Designing a minibinder against a Rhodanobacter HU protein

The binder covers two neighbouring parts of its target, an HU family DNA-binding protein from an unclassified Rhodanobacter. One is a helical face with a hydrophobic middle and charged edges. The other is a patch of strands bearing an exposed tryptophan.

Target sequence: MDKQELIKAVQKVTGYNHEDVRRIASCVFDVVAEALAAGDAVTIRNFGQFTVREVSGRTTKDIGTGRLRWNTDSIVPVFRPSKPFKLLVREGWGTVKGRAGA

Starting design: DIAEIVITLAKILRKVFIKRKKRKKKQIKKVKKELPGDKKEAKKAIKKIRKILRRARRFYIKHMLSLLAVLIRRGGGSSKEVPELIAFLRAA

Computed backbone of the complex, before any changes:
């Protein structure tokens, strides 16, 4: 499932105009990315938390020349699922395993 | 209501962009403070930071325009939220 398929599924569930759903959903994903780039975490209750480990730009000294050098940021985005989210996914897998008995 | 969702999202988008701008301006000040004697290295670092900020501004404007289009399509431009989004775009 890609982004376009996800947006279509949301449009079907909500009944809103496809163009409006597409624009709002795209903005939500990009706001999450921009918030992480700004050093904020994004917490979604009963879903999980998006965070980053960001090492801010800093100056280091070149040992060979003694000259100062600027190192750019290093960042790694991470997602921590909540307990309710993990349980929901696990229950879905249990439903798939048990489905053959129906 | 969609109009309420759009204005809320626009305010969040603006708040995030202001924070990114402030953070990158702080980094530029840090570069100038820590590299006073190496103008070439400082200039290179500031250019990279400014490139990141320009990209963030383009994303901000793109989404603000997209959200404005939602309001116009829904209300034909008569929504009370339209002037507020236009003000956000003018300030960018």
């Amino acid at each position: 499932m890609d982004k376009q398929e996800l947006i279509k599924a949301v449009q079907k569930v909500t009944g809103y105009n496809h163009e409006d759903v597409r624009r709002i959903a795209s903005c939500v994903f990009d706001v999450v990315a921009e918030a992480l780039a700004a050093g904020d975490a994004v917490t979604i209750r009963n879903f999980g938390q998006f965070t980053v480990r960001e090492v801010s730009g800093r100056t280091t000294k070149d040992i060979g020349t003694g000259r100062l050098r600027w190192n750019t940021d290093s960042i790694v985005p991470v997602f921590r699922p909540s307990k309710p989210f993990k349980l929901l996914v696990r229950e879905g897998w249990g439903t798939v395993k048990g489905r053959a008995g129906a | 209501d969609i109009a309420e969702i759009v204005i809320t999202l626009a305010k969040i988008l603006r708040k995030v962009f202001i924070k990114r701008k402030k953070r990158k301006k702080k980094q530029i000040k840090k570069v100038k403070k820590e590299l006073p004697g190496d103008k070439k290295e400082a200039k290179k670092a500031i250019k990279k930071i400014r490139k990141i900020l320009r990209r963030a501004r383009r994303f901000y404007i793109k989404h603000m325009l997209s959200l404005l289009a939602v309001l116009i399509r829904r209300g034909g431009g008569s929504s009370k939220e339209v002037p507020e989004l236009i003000a956000f775009l003018r300030a960018a």

The binder has 92 residues and lays two long helices across this surface. All structures and effects on binding described here come from computer prediction, not from experiment. Each round changes the best design so far and is compared with it.

Round 1. K30R leaves predicted binding essentially unchanged. In the binder's first helix, arginine does what lysine did, hydrogen bonding to the backbone of target Gly57 and lying against target Trp70. Either long, basic side chain appears to serve, and the starting design stays.

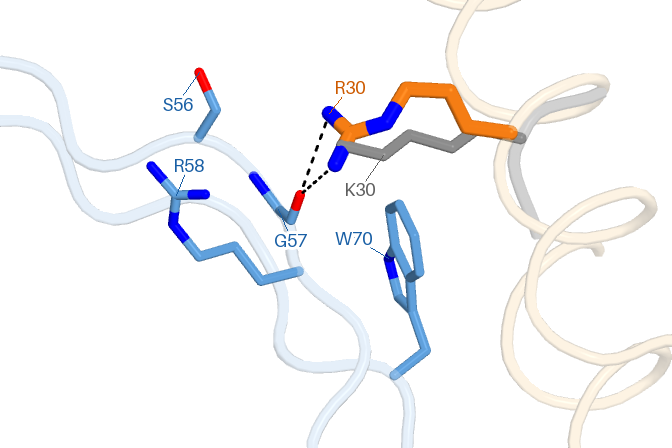
K30R with target Gly57, Arg58 and Trp70; in close-ups the old side chain is gray, the new one orange and the target's residues blue. In every panel, a dashed line is a polar contact in that particular model; a bond that most other predictions lack is treated as absent in the text.

Round 2. With K30R/S66D, predicted affinity increases. In the binder's second helix, Ser66 only grazed target Arg23, whereas Asp66 rests against it and forms a salt bridge. Binder Arg30 holds no steady contact here. Since K30R alone made no difference, the new charge pair is the likely source of the gain. Both changes are carried forward.

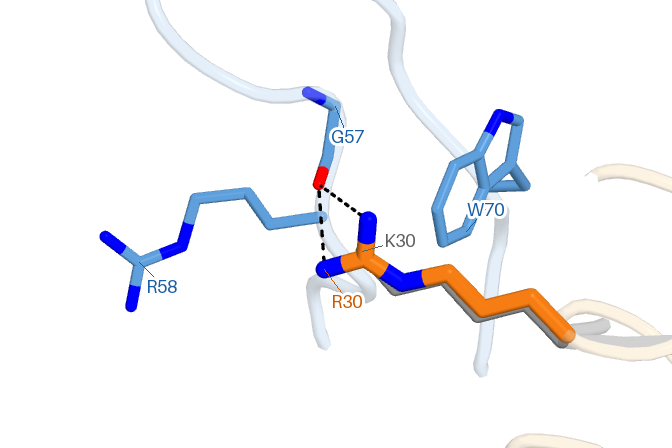
K30R with target Gly57, Arg58 and Trp70.

Round 3. The predicted effect of I2L/V70I is positive, and both changes are kept. Binder residue 2, at the start of the first helix, still touches target Tyr16 and Ile24. Binder residue 70, in the second helix, still touches target Asp20, Arg23 and Ile24. The aliphatic side chains may fit more snugly around target Ile24, but the contacts do not explain the gain, and neither change can be credited alone.

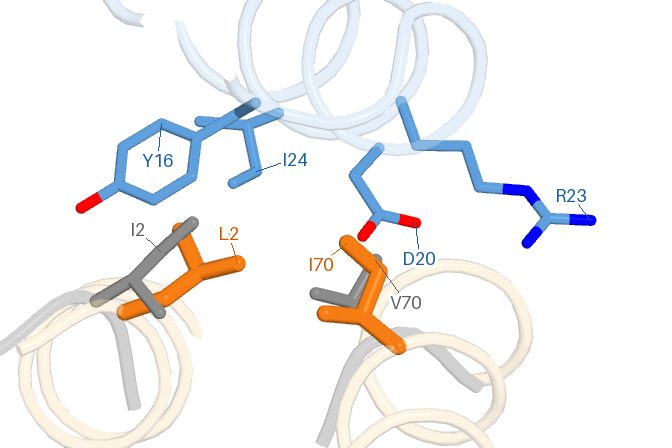
I2L/V70I with target Tyr16, Asp20, Arg23 and Ile24.

Round 4. L2W reduces predicted binding. Tryptophan meets the same target residues as leucine, Tyr16 and Ile24, and binder Arg74 gains a salt bridge to target Asp20. These contacts show no obvious cause for the loss, though the rigid indole may fit less well. Binder Leu2 stays.

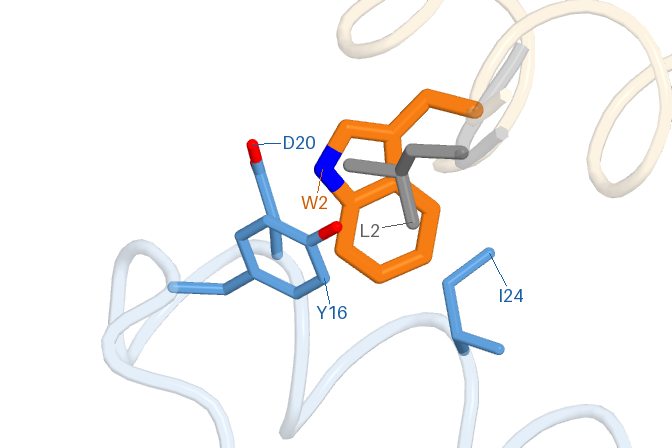
L2W with target Tyr16, Asp20 and Ile24.

Round 5. After D38N, predicted affinity is about the same. The residue lies in the loop between the binder's long helices, and neither version makes a steady target contact in this comparison. Its charge seems to matter little, and the change is not adopted.

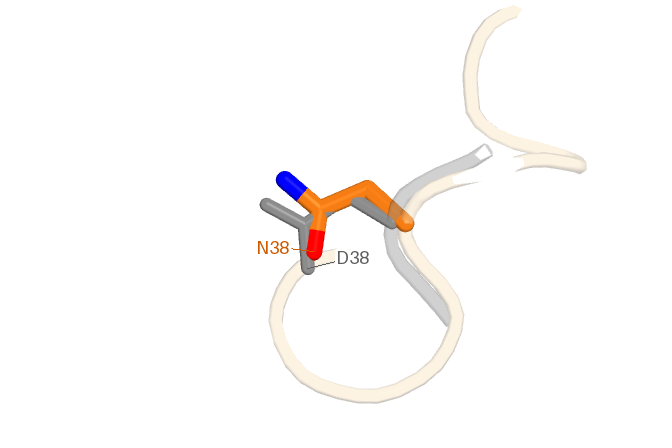
D38N, with no target residue near enough to be drawn.

Round 6. I70Y has a strongly negative predicted effect and is discarded. Binder Ile70 nestled among target Asp20, Arg23 and Ile24, but with tyrosine the complex can no longer be modelled reliably. A site that accepts valine and isoleucine plausibly lacks room for an aromatic ring.

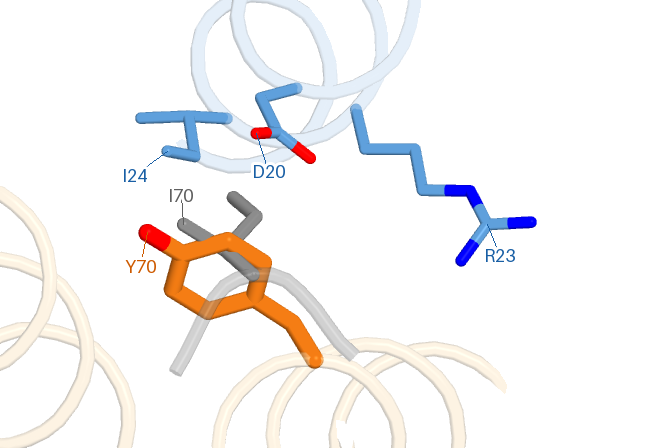
I70Y with target Asp20, Arg23 and Ile24.

Round 7. Predicted affinity decreases with R20Y/A69Q. In the binder's first helix, Tyr20 keeps arginine's contacts with target Ala37 and Ala38 but loses the salt bridge to target Glu34. In the second helix, Gln69 hydrogen bonds to target Arg23, which alanine hardly reached. Binder Leu2 also slips off target Ile24. These losses may outweigh the new bond, but the two changes cannot be judged separately. Neither is kept.

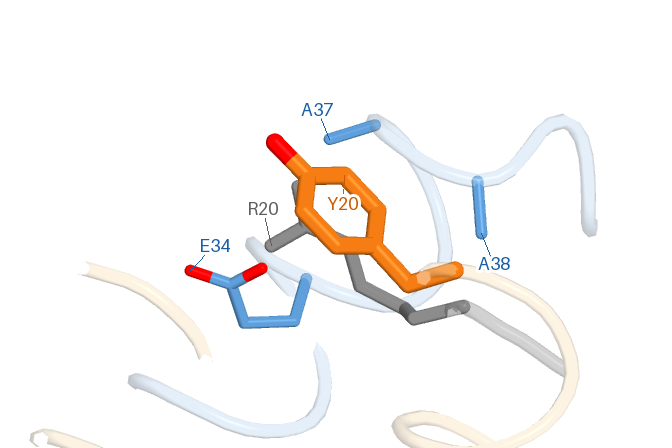
R20Y with target Glu34, Ala37 and Ala38.

Round 8. F59M improves predicted binding and is carried forward. Phe59, in the binder's second helix, only brushed target Glu34, while methionine lies against both Asp30 and Glu34 of the target. Its flexible chain can probably follow the carbon portions of these acidic side chains better than a flat ring can.

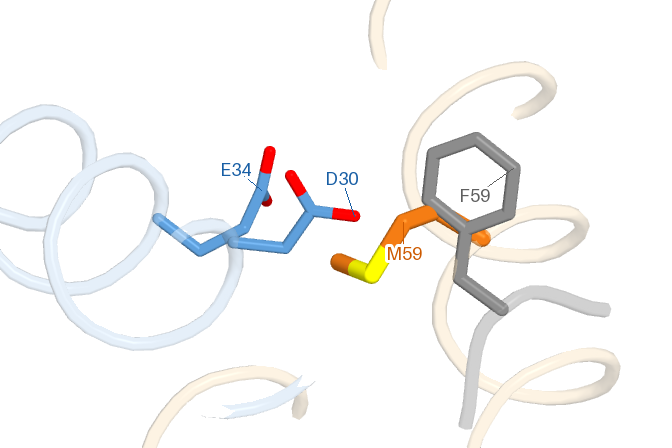
F59M with target Asp30 and Glu34.

Round 9. With L9F/R74K, predicted affinity decreases sharply. In the binder's first helix, Phe9 adds target Val31 to leucine's contacts with target Cys27 and Val28, but binder Val6 loses target Ile24. In the second helix, Lys74 fails to keep arginine's salt bridge to target Asp20. Crowding by the ring, the lost charge pair or both could be responsible, and both changes are dropped.

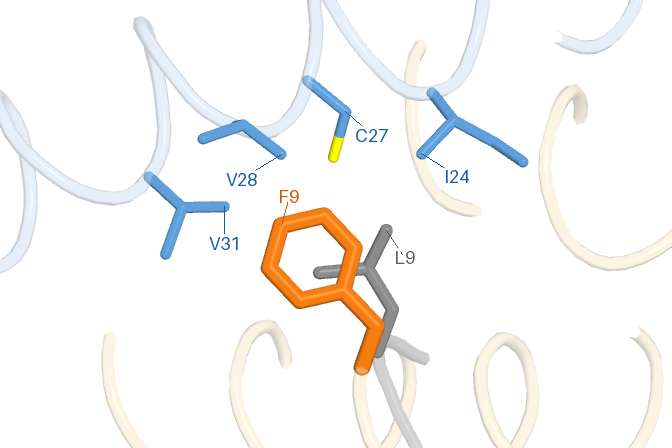
L9F with target Ile24, Cys27, Val28 and Val31.

Round 10. K47R has a neutral predicted effect. Neither side chain at this position in the binder's second helix steadily touches the target, and the charge is conserved, so there is little for the interface to register. Binder Lys47 remains.

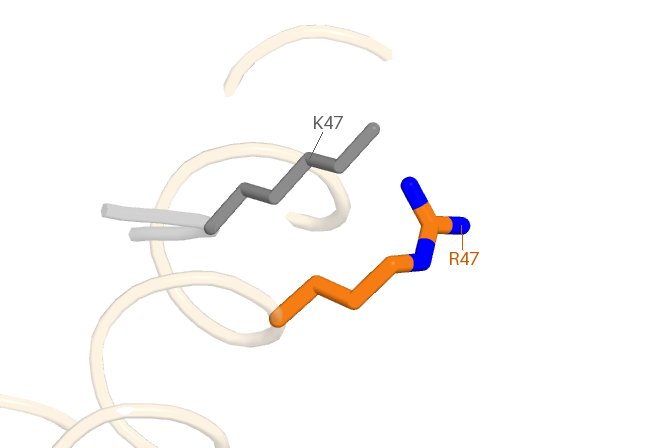
K47R, with no target residue near enough to be drawn.

Round 11. Predicted binding is about unchanged by I7L/R30K. Binder residue 7, in the first helix, has no steady target contact in either form. Binder Lys30 gives up arginine's contact with target Trp70 at no evident cost, consistent with the two residues being interchangeable in round 1. The best design so far stands.

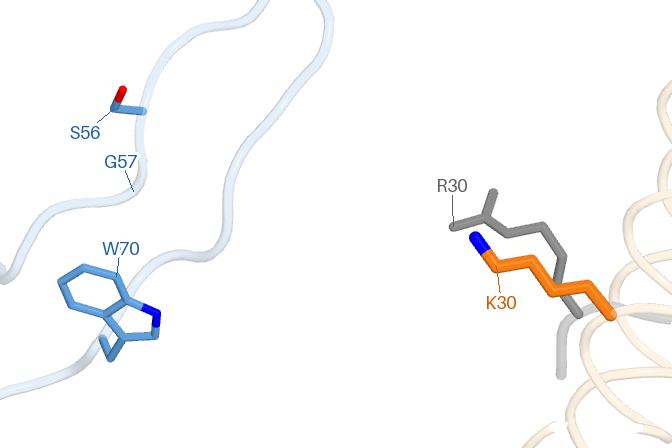
R30K with target Ser56, Gly57 and Trp70.

Round 12. D38G/K80P makes no clear difference to predicted affinity and is not kept. Binder Asp38 forms a salt bridge with target Arg67 in this comparison, and glycine removes it. Binder residue 80, in another loop, has no steady target contact before or after. Together with round 5, this suggests that the bridge is intermittent and dispensable.

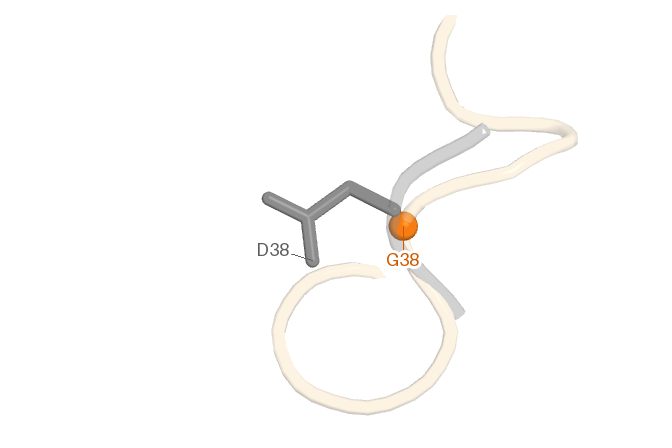
D38G, with the old binder laid onto the new pose and no target residue near enough to be drawn.

Round 13. For Q27T, the predicted effect is positive, and the change is kept. Gln27, in the binder's first helix, scarcely reached target Trp70, whereas threonine sits against it. A short, branched side chain with a methyl group plausibly suits the indole better than a long amide does. Nearby, binder Arg23 gains a hydrogen bond to the backbone of target Ala38, and binder Arg30 comes against target Arg58 despite their like charges.

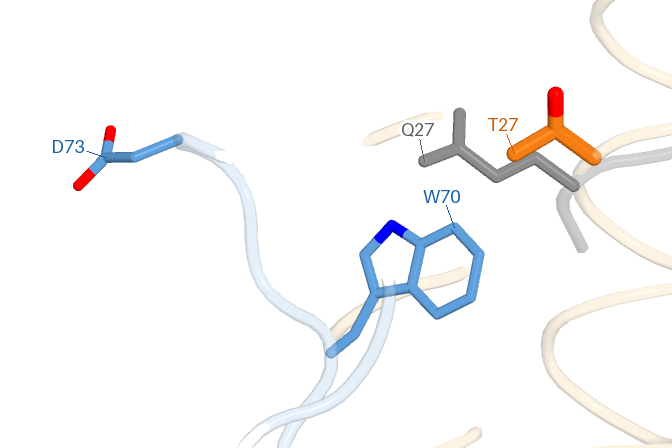
Q27T with target Trp70 and Asp73.

Round 14. V16I/R30Y greatly reduces predicted binding. In the binder's first helix, Ile16 touches target Glu34 and Ala35 just as valine did, and Tyr30 keeps target Trp70 but loses target Arg58. Binder Arg20 packs less against target Glu34, and contacts with target Thr59 and Arg67 disappear. Added bulk at either position may shift the helix, and neither change is retained.

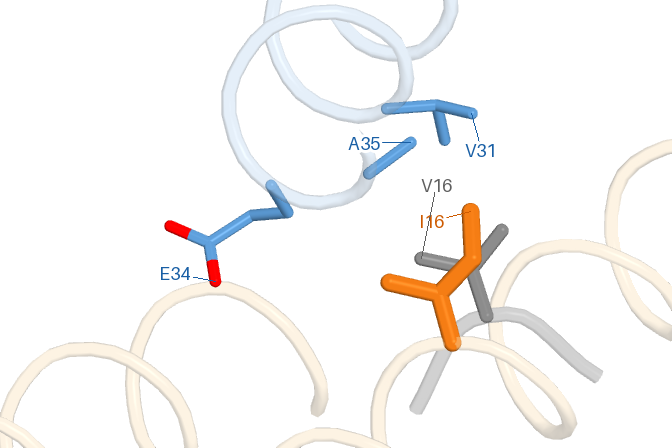
V16I with target Val31, Glu34 and Ala35.

Round 15. The predicted effect of V6I/V16A is strongly negative. Although larger than valine, binder Ile6 makes only slight contact with target Ile24. Further along the first helix, binder Ala16 keeps target Glu34 but no longer reaches target Ala35. Either change could spoil the fit along the target's helical face, so both valines stay.

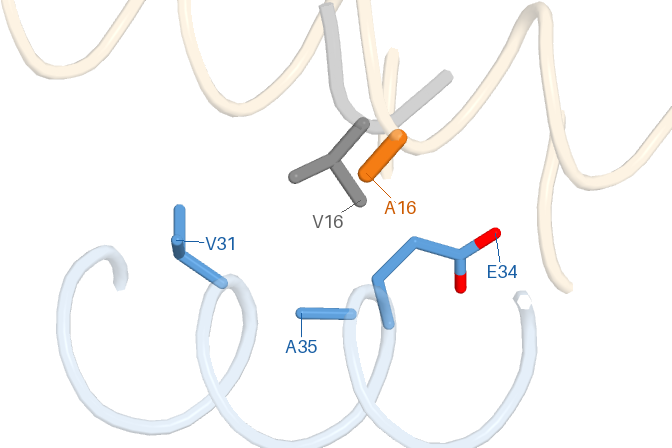
V16A with target Val31, Glu34 and Ala35.

Round 16. D38Y decreases predicted affinity and is set aside. The binder's loop trades its salt bridge to target Arg67 for contact with target Leu68. Binder Arg23 loses its hydrogen bond to target Ala38, and binder Glu41 leaves target Arg69. Asparagine and glycine were tolerated here without the bridge, so the likelier problem is a large ring disturbing the neighbouring contacts.

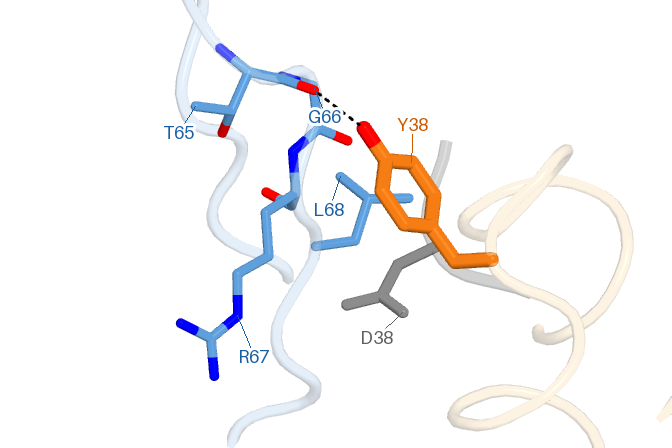
D38Y with target Arg67 and Leu68.

Round 17. Predicted binding is greatly reduced by A56E, which is not kept. Ala56, in the binder's second helix, lay just within reach of target Glu34, and glutamate puts a second negative charge beside it. Repulsion, perhaps with crowding, probably unsettles the wider interface, since binder Leu2 and Val6 both lose target Ile24.

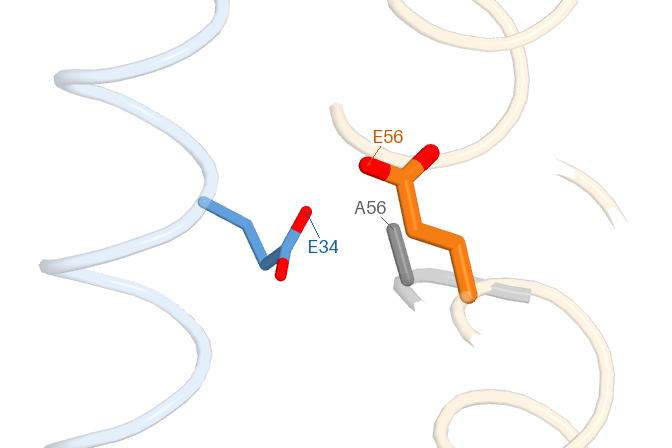
A56E with target Glu34.

The best design overall comes from round 13 and carries I2L/Q27T/K30R/F59M/S66D/V70I. Its interface is modelled with confidence, and its predicted binding is greatly improved over the start.

Final design: DLAEIVITLAKILRKVFIKRKKRKKKTIKRVKKELPGDKKEAKKAIKKIRKILRRARRMYIKHMLDLLAILIRRGGGSSKEVPELIAFLRAA

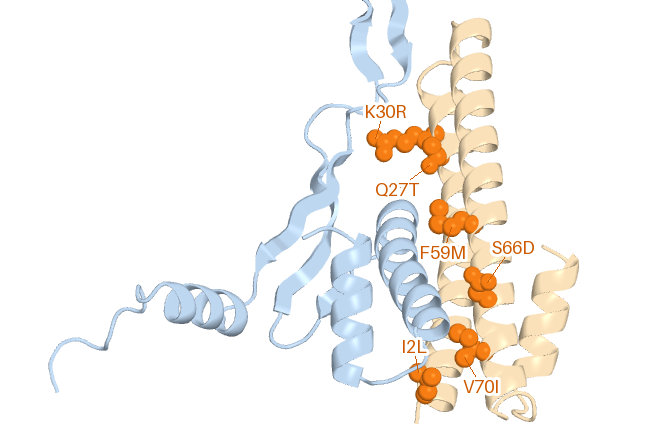
The whole final complex, with the target pale blue, the binder pale orange and the side chains that differ from the start as orange spheres.

On the target's hydrophobic face, from Tyr16 and Ile24 through Cys27, Val28 and Val31 to Ala35, the predictions favor aliphatic side chains of moderate size. The binder supplies Leu2, Val6, Leu9, Leu13, Val16 and Ile70. Aromatic rings at binder positions 2 and 70 are disfavored. Changes at 6, 9 and 16 also fare badly, though each was tried only in a pair.

At the charged edges, the predictions favor complementary partners: binder Asp66 for target Arg23 and, less certainly, binder Arg20 for target Glu34. The modelled interface also pairs binder Lys19 with target Asp40, binder Arg73 with target Asp20, and binder His63 with target Asp30. Beside target Glu34, a flexible methionine is preferred at binder position 59, and glutamate at 56 is best avoided.

On the strands, the predictions favor a compact threonine at binder position 27 against target Trp70, with either lysine or arginine at 30. Binder position 38 needs no charge, but a bulky aromatic there is expected to weaken binding.